Researcher: The surface this minibinder covers on DIP1513, a Corynebacterium UPF0102 protein, comprises a helix rich in basic residues, a hydrophobic strand edge and the neighbouring loops.

The target is: MTATHNHYLAVLGEDFVAQQYANEGYDITARNVSFSVGEIDIIATSPQGEVVFIEVKTRSSSLMDAAEAVTPTKMRKIHRAASKWLQGKPFADIRFDVVAVHVDEYGELDMTRYQGVEHGAC

The 74-residue starting binder is: HKYNFRIFKFKNGLLLVITKHIPASLFFKEDGSIKAYIYYYHSESDKFSEENVTEEVYDFKSLEEALDFAESLL

The two are predicted to dock like this:
Amino acid sequence: MTATHNHYLAVLGEDFVAQQYANEGYDITARNVSFSVGEIDIIATSPQGEVVFIEVKTRSSSLMDAAEAVTPTKMRKIHRAASKWLQGKPFADIRFDVVAVHVDEYGELDMTRYQGVEHGAC
Amino acid sequence: HKYNFRIFKFKNGLLLVITKHIPASLFFKEDGSIKAYIYYYHSESDKFSEENVTEEVYDFKSLEEALDFAESLL
Repeated sequence: MTATHNHYLAVLGEDFVAQQYANEGYDITARNVSFSVGEIDIIATSPQGEVVFIEVKTRSSSLMDAAEAVTPTKMRKIHRAASKWLQGKPFADIRFDVVAVHVDEYGELDMTRYQGVEHGAC
Repeated sequence: HKYNFRIFKFKNGLLLVITKHIPASLFFKEDGSIKAYIYYYHSESDKFSEENVTEEVYDFKSLEEALDFAESLL
């Protein structure tokens, strides 16, 4: 029961985020790109050609911890998956975004977007 | 200097596709040095796992040093 519920929440959150990026003029290039060593929830392309790799975190709890929930190890896995996706693709500037989705007690969705997330020194 | 591999730029680093089996992430530090995570896939399969990849971590004094090292892996 719990695993099915968590999957349902993840799908809802990803759909919500994809729609918000599309509403802002992004092309939703791919979704649920999975490799054994990493996965990417959404790949979107801006009207200017920037390729954005998006991690979606869907929670029914506080939004305060969304960006802190993406560890350096997780970001490196996202980078590795992105590198594999980018094989054979045209040159582009890239960006990594983390989006926290909150589902309230009434089932309504809201999001907080952290664009250009960095991990490591500096 | 022109490098013979793919480089993708992000805010505080570069994503490299050195070969289809050697991706890397380079992170810029404030002092101009580079923290590099280089991955070596050991399988021709499209199904990659943690047991089929080796991670190496390097500290380079400069971006040029890091990119020269990456080219040596070709």

Modeller: Every structure here is computed rather than measured, as is each verdict on binding.

Researcher: What does P23F do?

Modeller: Predicted affinity rises sharply, making this candidate the current lead. Proline, in the binder's third strand, touches target S83; phenylalanine also reaches K84. It probably covers the helix better and suits a strand backbone better.

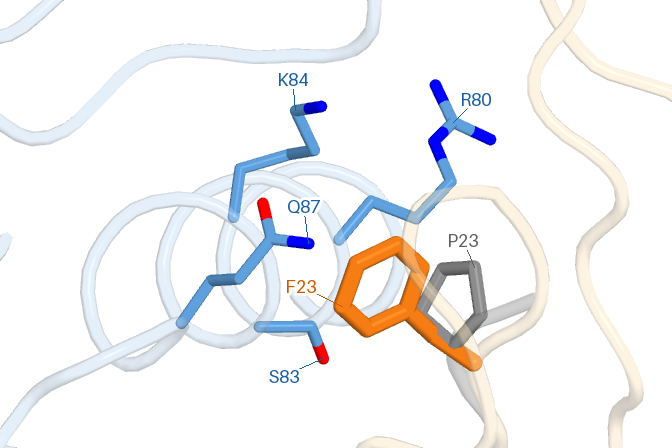
P23F is shown near target S83 and K84, with the old side chain gray, the new one orange and target residues blue. In every panel, a dashed line is a polar contact in that particular model; only those that persist from model to model count as bonds in the text.

Researcher: And adding Y41Q?

Modeller: It ranks far higher and is carried forward. This fourth-strand position gives up target R80, keeps packing against V37 and K84, and gains hydrogen bonds to S36 and K84. The slimmer amide seems better suited to bridging loop and helix.

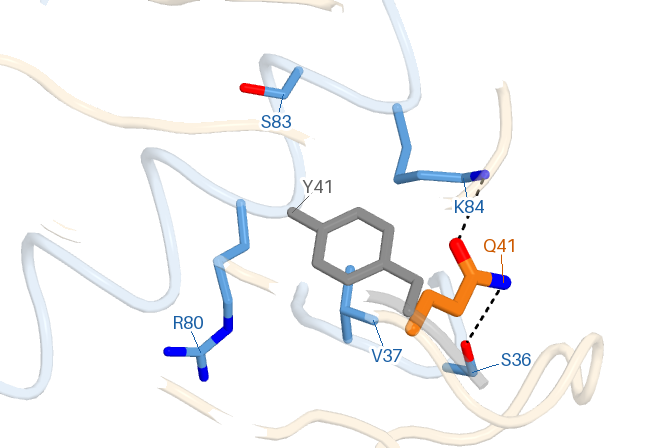
Y41Q is shown with target S36, V37, R80 and K84.

Researcher: What about S49Q+V53Y?

Modeller: Predicted affinity holds steady, so neither is kept. The fifth-strand tyrosine retains contact with target V37 and R80 and adds a hydrogen bond to R80. Binder loop position 49 loses its backbone bond to target S36, so the effects may cancel.

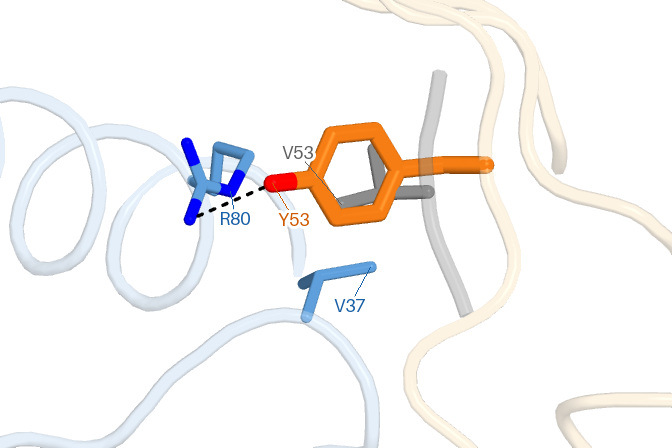
V53Y appears beside target V37 and R80.

Researcher: How does F48Y fare?

Modeller: It ranks about level and is set aside. Either ring on this binder loop lies against target V37, G38, E39 and K77. The hydroxyl finds no new partner, and a backbone hydrogen bond to target F35 disappears.

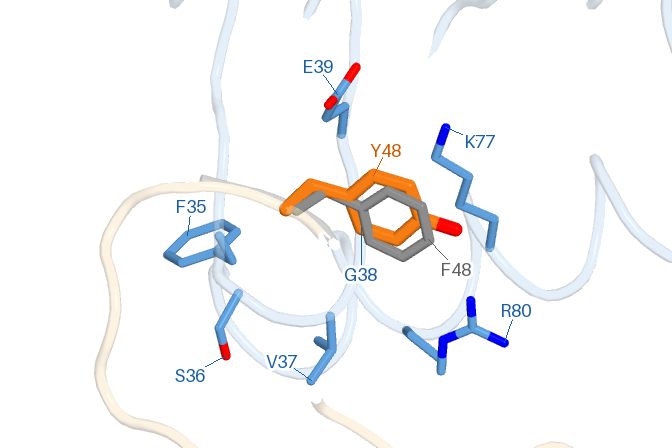
F48Y is drawn with target V37, G38, E39 and K77.

Researcher: And S45G, in the same loop?

Modeller: The ranking barely moves, and serine stays. Both residues form a backbone hydrogen bond with target S36, which requires no side chain.

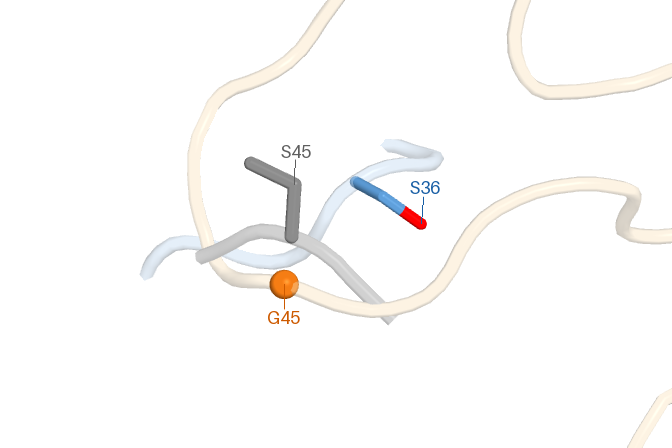
S45G appears beside target S36.

Researcher: What comes of F10Y+D46Q?

Modeller: Predicted affinity is about the same, so the current lead stands. The first-strand ring still rests on target H79, I94 and F96, though it leaves E118. Binder loop position 46 keeps its backbone hydrogen bond to target S34.

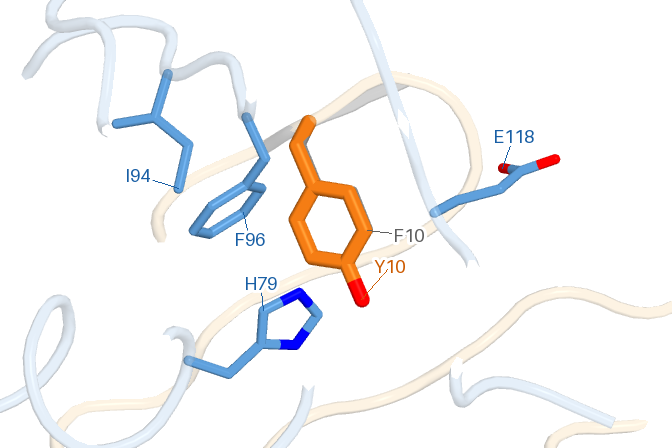
F10Y is shown with target H79, I94, F96 and E118.

Researcher: What about Y39F, on the fourth strand?

Modeller: It roughly ties and is not adopted. Phenylalanine keeps tyrosine's contact with target R80 and adds R76, suggesting the hydroxyl is dispensable.

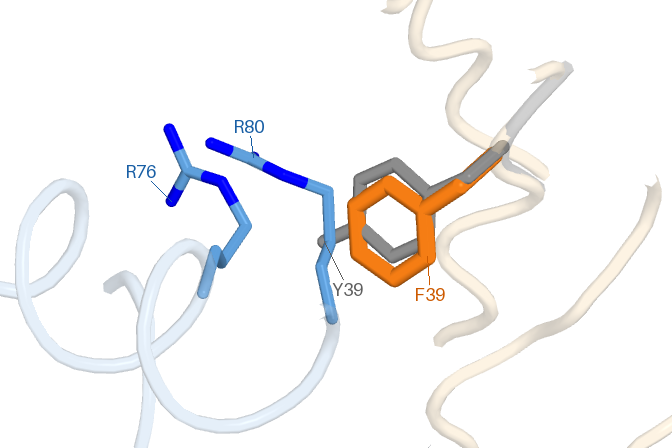
Y39F is drawn with target R76 and R80.

Researcher: And K11G+E55N?

Modeller: This candidate ranks alongside the current lead, which stays. Glycine removes most of the loop lysine's contact with target E118. On the fifth strand, a salt bridge to target R76 gives way to a hydrogen bond to R80, which may compensate.

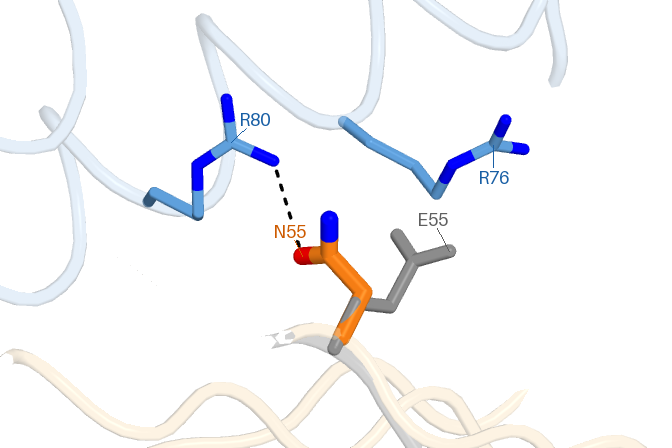
E55N appears with target R76 and R80.

Researcher: How does Y39W compare?

Modeller: Predicted affinity is essentially unchanged, so tyrosine remains. Tryptophan spreads from target R80 onto R76 and H79, but contacts elsewhere lapse, including binder L15 against target F96.

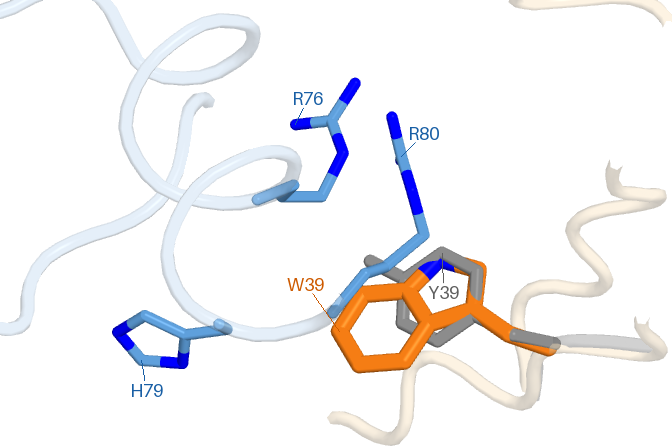
Y39W is shown with target R76, H79 and R80.

Researcher: What does R6M+N12Y do?

Modeller: It ranks about even, and neither is retained. The first-strand arginine hydrogen-bonds to the target backbone at L86 and K89 and touches F91; methionine merely leans on G88. The loop tyrosine trades asparagine's hydrogen bond to target E118 for added packing on V117. The contacts don't explain why losing those bonds costs so little.

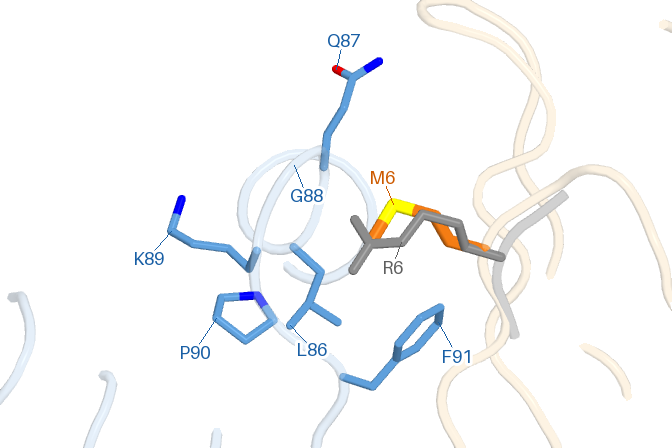
R6M is drawn with target L86, G88, K89 and F91.

Researcher: And F10E+S49T?

Modeller: Predicted affinity falls steeply, and the pair is dropped. Glutamate loses the ring's contacts with target H79 and E118 and puts a charge against hydrophobic I94 and F96. Threonine loses the backbone bond to target S36, but so does glutamine in the neutral S49Q+V53Y candidate. That points toward F10E, perhaps through the cost of stripping water from a carboxylate, although no candidate isolates it.

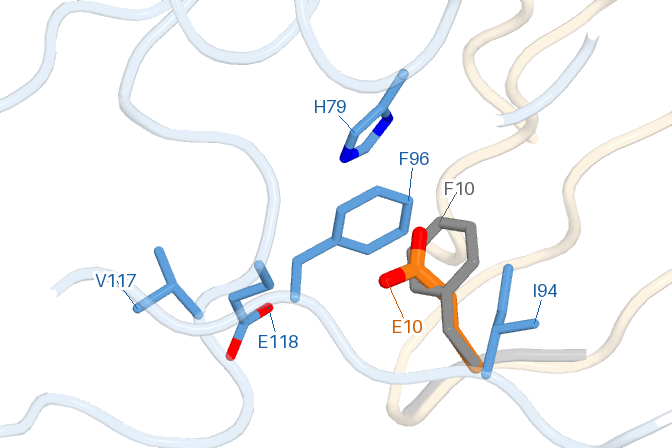
F10E appears with target H79, I94 and F96.

Researcher: What about F8W, on the first strand?

Modeller: It ranks much the same, so phenylalanine stays. Both rings contact target L86, F91 and I94; the extra bulk reaches nothing new.

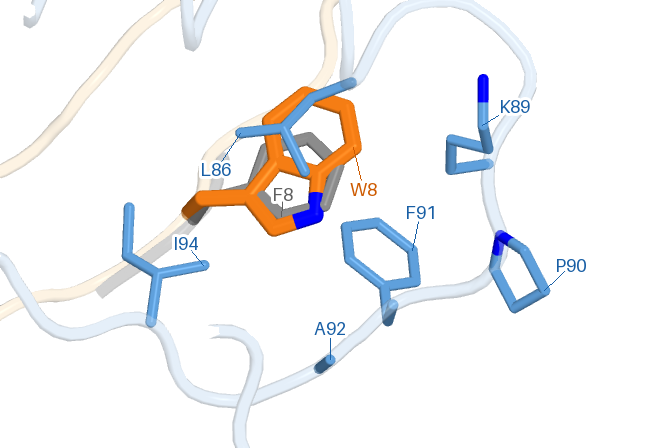
F8W is shown with target L86, F91 and I94.

Researcher: How does D46G fare?

Modeller: Predicted affinity hardly shifts, and aspartate remains. Glycine loses the backbone hydrogen bond to target S34 and only grazes that stretch, suggesting the bond contributes little.

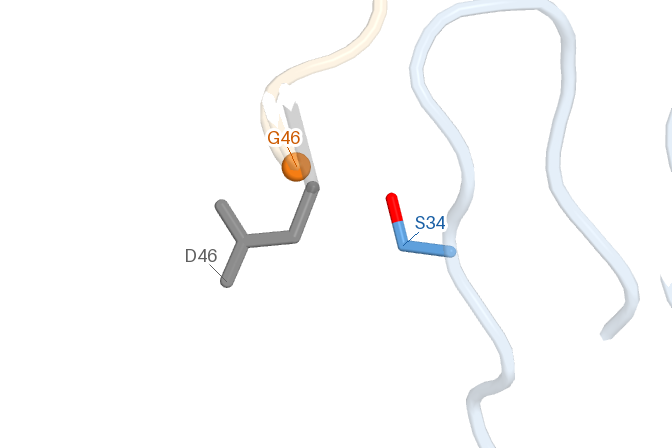
D46G appears beside target S34.

Researcher: And its neighbour, K47I?

Modeller: The ranking is similar, leaving the current lead in place. Lysine and isoleucine both just brush the target around F35 and S36, so a hydrophobic side chain probably has little to grip.

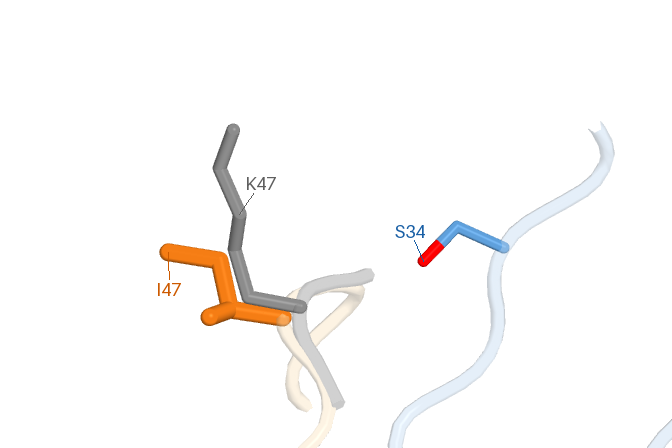
K47I is drawn with target S34.

Researcher: What happens with R6Q+F27A?

Modeller: Predicted affinity rises, and this becomes the current lead. Glutamine hydrogen-bonds to the target backbone at G88 and K89, replacing arginine's bonds to L86 and K89. The third-strand alanine keeps target H119 but relinquishes H79 and E118. Meanwhile, binder K11 gains a salt bridge to target E118, and binder F10 reaches target H119. Removing the ring may let neighbours settle, and shedding a positive charge may suit this basic surface, but neither mutation can be credited alone.

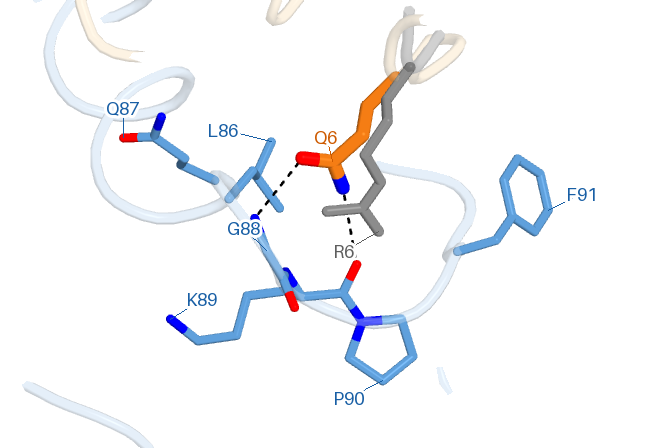
R6Q is shown with target L86, G88 and K89.

Researcher: And K20S+F48Y?

Modeller: It ranks about equal, so neither is taken up. Binder loop position 20 keeps its backbone hydrogen bond to target K84, and tyrosine again matches phenylalanine's packing on target V37, G38, E39 and K77.

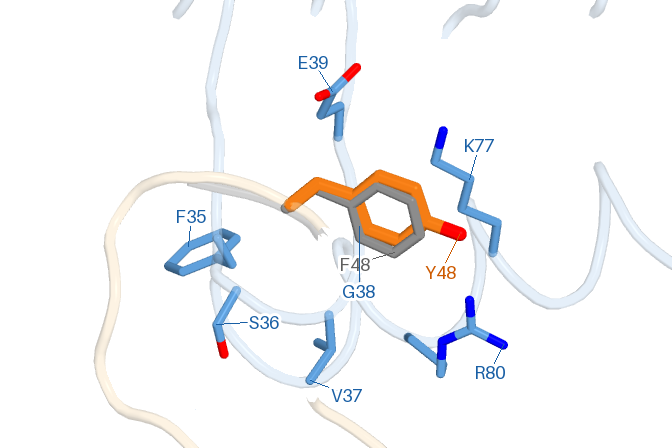
F48Y appears with target V37, G38, E39 and K77.

Researcher: Which design ranks highest overall?

Modeller: The one carrying P23F+Y41Q+R6Q+F27A, which ranks far above the start and has a confidently predicted interface.

Its sequence is: HKYNFQIFKFKNGLLLVITKHIFASLAFKEDGSIKAYIYYQHSESDKFSEENVTEEVYDFKSLEEALDFAESLL

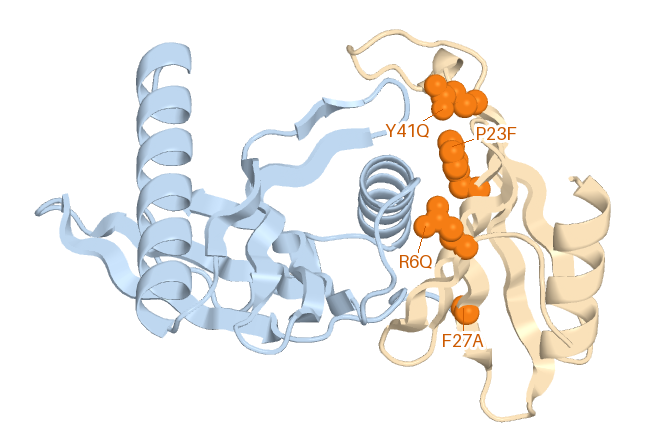
The whole final complex shows the target in pale blue, the binder in pale orange and side chains differing from the start as orange spheres.

Researcher: What does this target want from a binder?

Modeller: The predictions favor hydrophobic binder residues F8, F10 and L15 over the patch formed by target L86, I94 and F96, with binder K9 pairing its backbone with target I94. They favor an aromatic ring at binder position 23, against target S83 and K84, and glutamine at binder position 41, linking target S36 and K84. Glutamine at binder position 6 and alanine at 27 are favored together.

Binder position 39 accepts any of the aromatic rings tried, and the loop from 45 to 49 tolerates several substitutions without gain. The main thing to avoid, by inference from a paired mutation, is replacing the ring at binder position 10 with a negative charge.